Researcher: The target is an ACT domain-containing protein from Nautiliaceae.

Target sequence: MKQISVFLERKKGRLKEITQSLAKEGVNIKAITLVESSEFGILRMLTEDIAKACEAIEKNGFSLTLSDILVVEVDDEIGAFNKIVSVLSENDIDINYCYTVNSDKKGAFAFKVSDLNRAKNLLKGFRVY

Starting minibinder: ELEKIKLFPLNKKDKNKFILEFEYNGRTKYFPADKDGKIFFDIDFGSVNKKYKDILKKFLKKKLQ

Backbone model:
Amino acid sequence: MKQISVFLERKKGRLKEITQSLAKEGVNIKAITLVESSEFGILRMLTEDIAKACEAIEKNGFSLTLSDILVVEVDDEIGAFNKIVSVLSENDIDINYCYTVNSDKKGAFAFKVSDLNRAKNLLKGFRVY
Amino acid sequence: ELEKIKLFPLNKKDKNKFILEFEYNGRTKYFPADKDGKIFFDIDFGSVNKKYKDILKKFLKKKLQ
């Protein structure tokens, strides 16, 4: 699944500009997280209609990148996340970062991993995107 | 090792600030850079070995001419 990473100047209103553009174009955000540093921010998103999302963001001059992200659906039960993390960790897959994904159904988690194809193989018992 | 080194503007409407992107041991790293070839190696994104700093500076100098 493709993740959008948007690079933000440390300047007031930049996040609002992005979210307003997405709302105006009717783009649904399934997951969003902001990572800040002293120099800039990285806004990571999973959206519906990624082509429309990218177009809306780039119209405002923002730079973005696309990354392959692992999305895993699970039943909403205690230990579901730990089960996924344990499989990846026990098989030497580095998890760079992760976050929850908004879903109408069960829980879903996004993972940026060191070896996507191998991680998908290890998680064949799950519904993976 | 450093792989897949890229340079792009922080914002396409601003020609003064850039993002330096590279792969290191399966992780994507991002460092700010400016039009004069300065790379801002700050603690927020971890320290970078001197060898890698020199490689990144050479790449940036070539790209910004």

Modeller: All structures and shifts in binding discussed here are predictions, not measurements.

Researcher: What does the first step, F8M/L10H/D14H in the binder, do?

Modeller: Predicted affinity is far lower. Originally, binder F8 rests on target F7, S63 and T65, binder L10 on target F7, E9 and F40, and binder D14 lies near the like-charged target E9. The variant has no reliable placement. Lost hydrophobic packing is plausible, but no single change can be blamed.

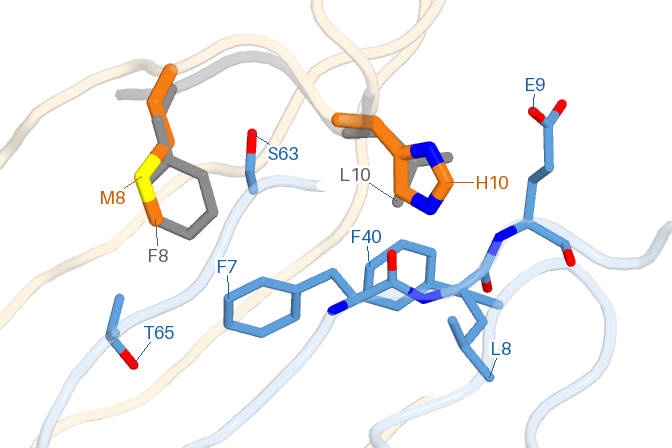
L10H and F8M beside target F7, E9, F40 and T65, with old side chains gray, new ones orange and target residues blue. Here and below, any dashes link polar atoms that lie close in one sampled model; some don't hold up in repeat predictions, and the text doesn't count them.

Researcher: And L10R alone?

Modeller: It is expected to hurt badly, and the binder again finds no convincing position. Arginine puts a charge where leucine covers target F7 and F40, which suggests these rings need a nonpolar partner.

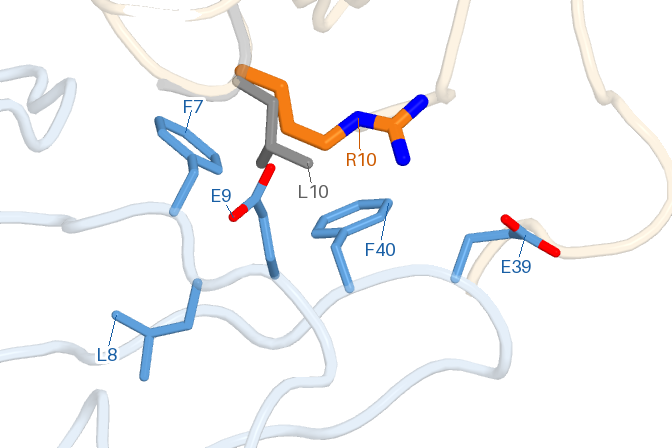
L10R beside target F7, E9 and F40.

Researcher: What about the loop changes D42P/F45I?

Modeller: Predicted affinity is about the same, so the starting design remains the current lead. Binder D42 gives up a hydrogen bond to target S38, and binder F45 its packing against target S37 and F40. Neither replacement holds a contact, so those interactions look dispensable.

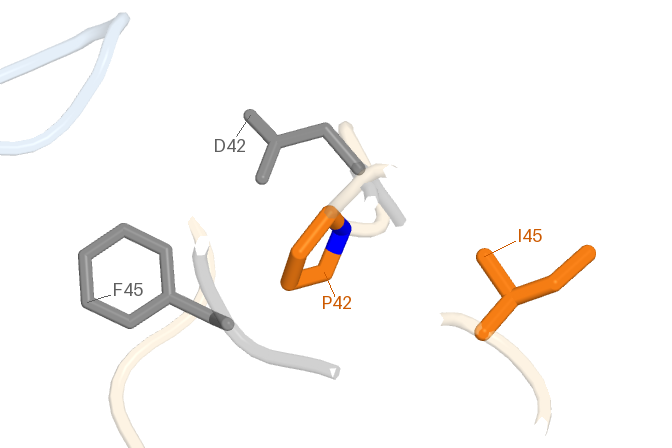
F45I and D42P, with the old binder superimposed on the new pose.

Researcher: How does I19V, in the second strand, fare?

Modeller: It is roughly level by the score and is not kept. The shorter valine retains target F7 but loses target F40, while binder L10 picks up target L8.

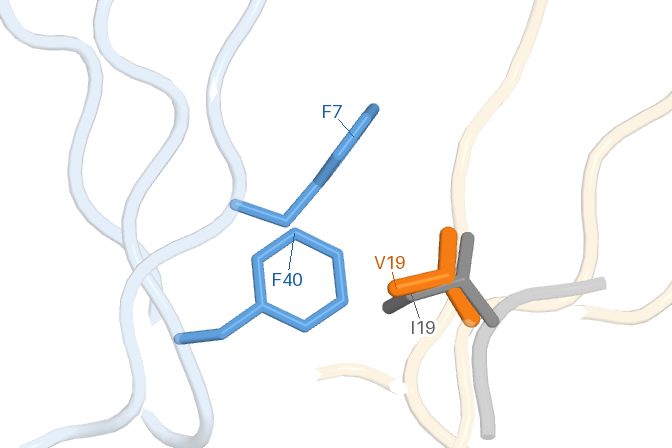
I19V beside target F7 and F40.

Researcher: What happens with L10E/Y30M/D42L?

Modeller: Predicted affinity decreases, and no dependable complex emerges. Binder Y30, in the third strand, ordinarily lies against target F7, F40 and I42. Removing its ring and charging binder position 10 may both disturb that patch, while leucine cannot make D42's side-chain hydrogen bond to target S38.

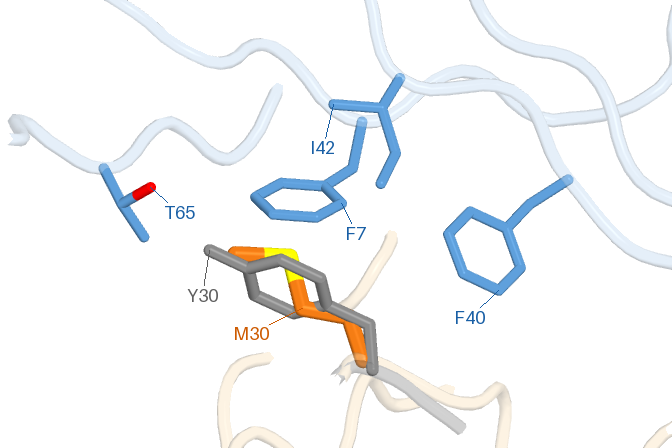
Y30M near target F7, F40, I42 and T65, with the variant superimposed on the earlier pose.

Researcher: And F40G, at the binder's own F40?

Modeller: Predicted affinity increases, making this the current lead. The phenylalanine leans on target E39, which glycine only grazes. Binder F41 gains a backbone hydrogen bond to target E39, binder I43 reaches target V35, and binder R27 hydrogen-bonds to target N96. Binder D42 loses its bond and F45 its packing. Glycine may let the loop settle differently against the target.

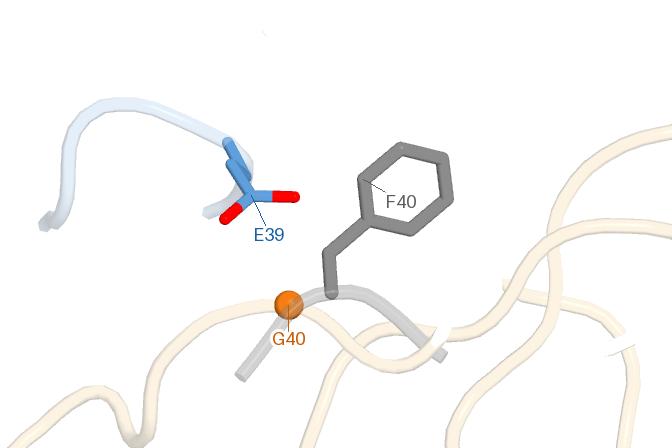
Binder F40G beside target E39.

Researcher: What does K13D do on that background?

Modeller: It is expected to hurt. The binder's loop lysine only brushes target N60 and G61, and aspartate makes no lasting contact. The charge reversal may matter, but these contacts do not explain the result.

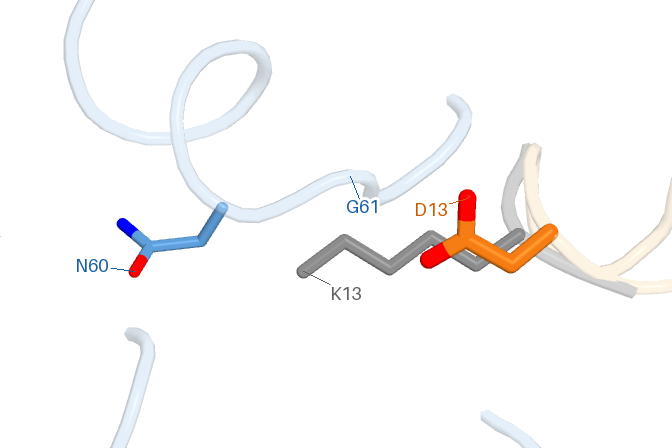
K13D beside target N60 and G61.

Researcher: How about K13R/R27N/Y30K?

Modeller: That variant is inferior by the score. Binder R13 forms a salt bridge with target E17 and a hydrogen bond to target N60's backbone, but sits near the positive target R14. Binder N27 loses arginine's salt bridge to target D94 and its hold on target N96. Binder K30 touches target F7 and T65 but leaves F40 and I42. The binder shifts and its F8 loses its packing, so several losses probably outweigh the gains.

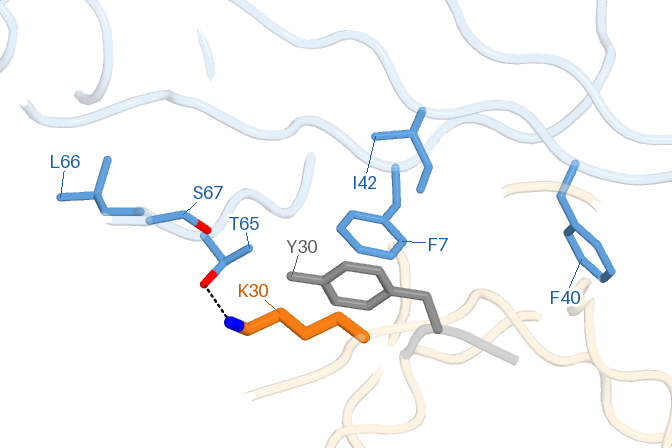
Y30K among target F7, F40, I42 and T65.

Researcher: And R27I/Y30W?

Modeller: Predicted affinity decreases sharply. Tryptophan still covers target F7, F40 and I42 but lacks tyrosine's hydrogen bond to target T65. Isoleucine cannot pair with target D94 and scarcely reaches N96. The links from binder F41 to target E39 and binder I43 to target V35 also go. Lost polar bonds, added bulk or both could be responsible.

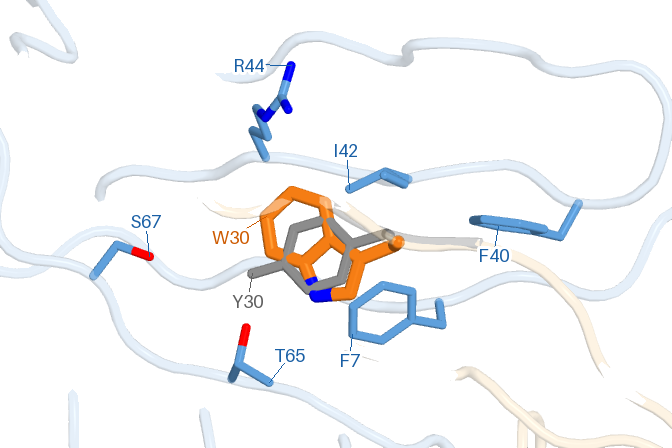
Y30W among target F7, F40, I42 and T65.

Researcher: What comes of I19V/D42T?

Modeller: Predicted affinity is lower. Valine keeps target F7 and F40, and binder position 42 has no stable contact before or after. However, binder F41 loses its bond to target E39, and binder I43 leaves target V35 and E36. Since I19V alone is neutral on the starting design, threonine may be unsettling the loop.

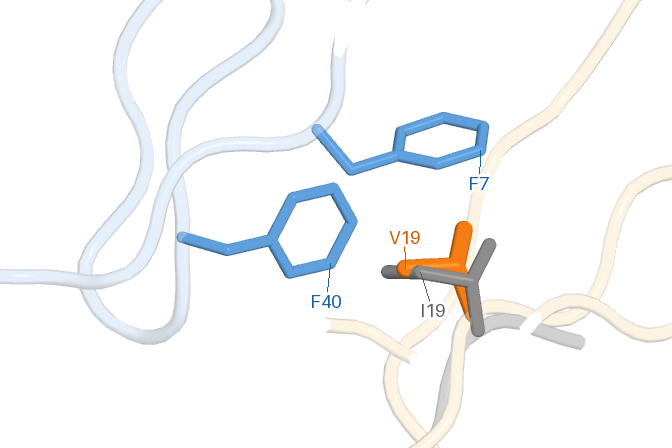
I19V beside target F7 and F40.

Researcher: What about P9T/Y30T/P32H?

Modeller: Together they are expected to hurt. Binder T9 keeps the backbone hydrogen bond to target S63 and adds another bond, while binder H32 touches target E39 and F40 as proline does. But the smaller binder T30 loses target F7 and T65, binder F8 leaves target S63, and binder R27 loses its bond to target N96. Poorer coverage of target F7 may contribute.

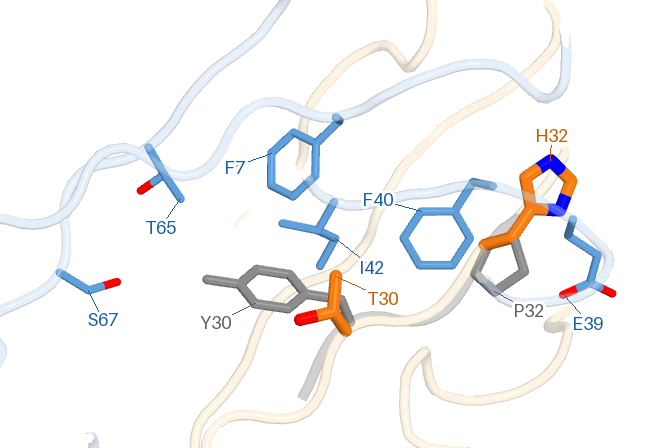
Y30T and P32H near target F7, E39, F40 and I42.

Researcher: And Y30L/P32N/I43K?

Modeller: This is inferior to the current lead by the score. Binder L30 retains only target F7, while binder N32 preserves proline's contacts. Binder I43 nestles against target V35, E36, F40, G41 and I42, and lysine holds none of them. Binder F41's backbone bond goes too. The likely cost is lost nonpolar packing at two positions.

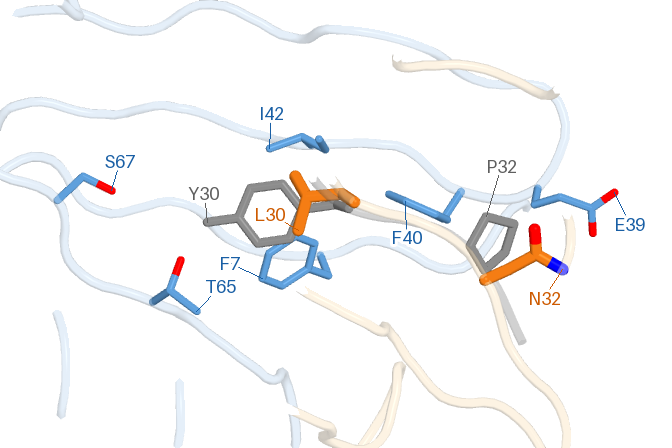
Y30L and P32N near target F7, E39, F40 and I42.

Researcher: How does I19V/G26S/F41H compare?

Modeller: Predicted affinity is essentially unchanged, and the current lead stays. Valine loses target F40, while serine in a binder loop makes fuller contact with target S114. Histidine keeps the bond to target E39, which fits a bond made through the backbone.

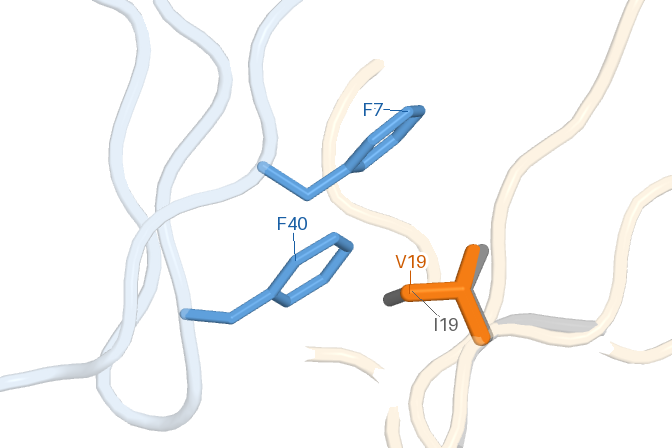
I19V beside target F7 and F40.

Researcher: What does D14E/F41K/Y52T give?

Modeller: Predicted affinity is higher, and all three changes enter the current lead. Binder E14 remains near the like-charged target E9, binder K41 keeps the backbone bond to target E39, and position 52, in the binder's helix, has no persistent contact either way. Binder L10 gains target L8, and binder K12 gains target F62. Lysine might suit the acidic E39, but no salt bridge appears and the cause is unresolved.

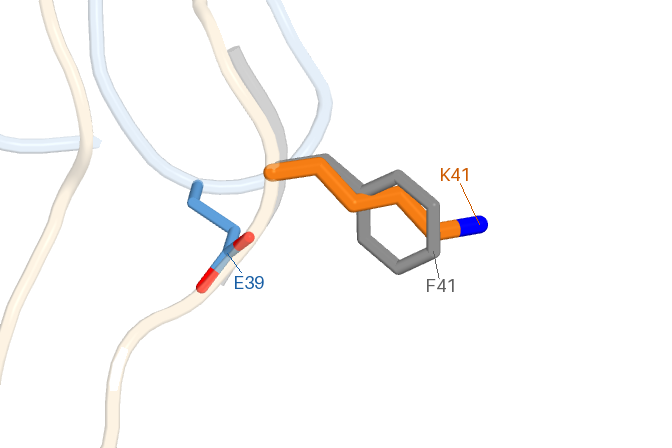
F41K beside target E39.

Researcher: And F8W/G40A?

Modeller: Predicted affinity decreases. Tryptophan in the first strand keeps target F7 and T65 but loses S63, and alanine, like glycine, just skims target E39. Binder L10 comes away from target F7, L8 and F40. The larger ring may displace it, though alanine could also restrict its own loop.

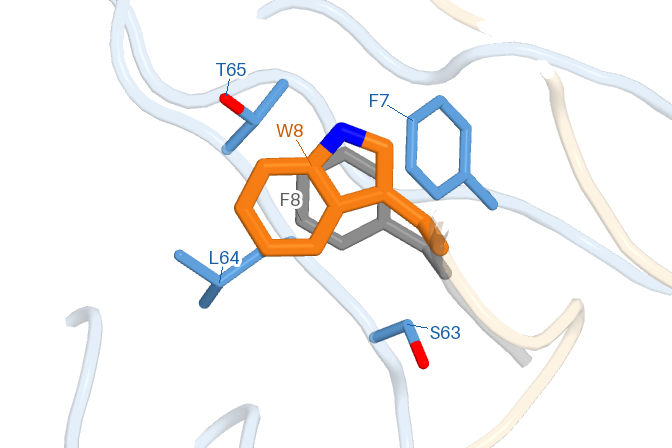
F8W beside target F7, S63 and T65.

Researcher: What about L10F/Y30M?

Modeller: The pair is far inferior by the score. Binder L10 and Y30 both cover target F7 and F40, and with both replaced there is no trustworthy bound arrangement. The new residues are nonpolar, so shape probably matters as well as hydrophobicity.

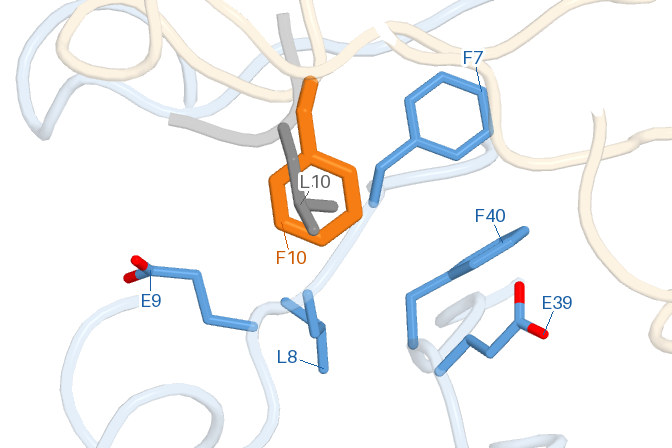
L10F beside target F7, L8, E9 and F40.

Researcher: And I19V/F45G?

Modeller: This step is expected to help and becomes the current lead. Valine holds target F7 and F40, glycine gives up phenylalanine's faint touch on target S37, and binder L10 loses target L8. These contacts do not explain the gain. Earlier variants with I19V show no benefit, which hints that removing an underused ring eases the loop, but F45G never appears alone.

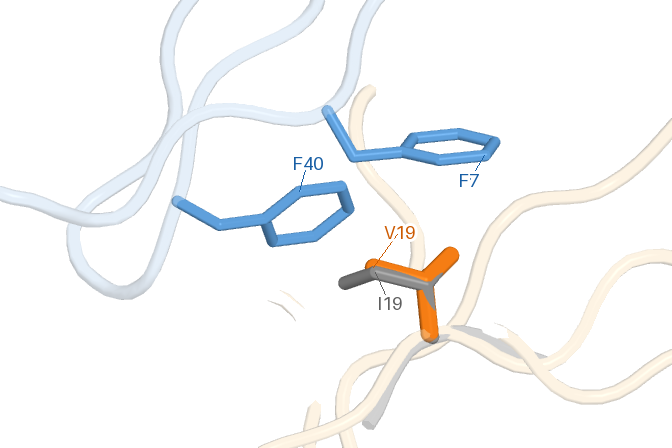
I19V beside target F7 and F40.

Researcher: Which design is best overall?

Modeller: The one carrying D14E/I19V/F40G/F41K/F45G/Y52T. Its predicted affinity is far higher than the starting design's, and its interface is modelled with confidence.

Final sequence: ELEKIKLFPLNKKEKNKFVLEFEYNGRTKYFPADKDGKIGKDIDGGSVNKKTKDILKKFLKKKLQ

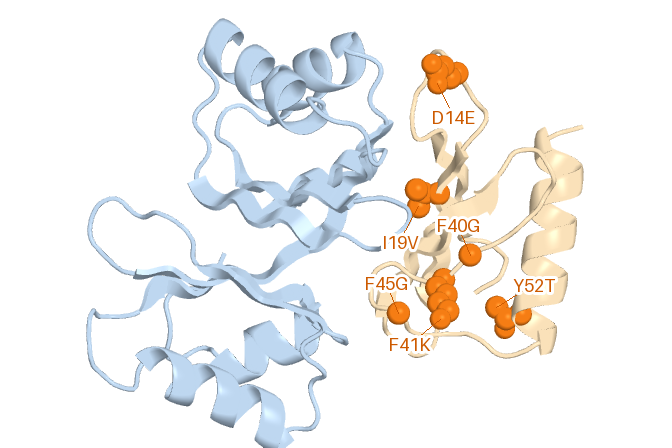
The final complex, with the target pale blue, the binder pale orange and side chains that differ from the start as orange spheres.

Researcher: What does this target want from a binder?

Modeller: The predictions favor close-fitting nonpolar cover for target F7, F40 and I42. The binder supplies it with phenylalanine at 8, leucine at 10, valine or isoleucine at 19, tyrosine at 30, proline at 32 and isoleucine at 43. Around that patch, binder R27 pairs with target D94 and N96, binder K12 with target E58 and G61, and binder P9 makes a backbone bond to target S63. The favored binder loop has glycine at 40 and 45, and accepts varied side chains at 41.

They argue most directly against arginine at binder position 10 and aspartate at 13. Every variant replacing binder F8, R27, Y30 or I43 also has lower predicted affinity, though always alongside other changes, so keeping those residues is the cautious choice.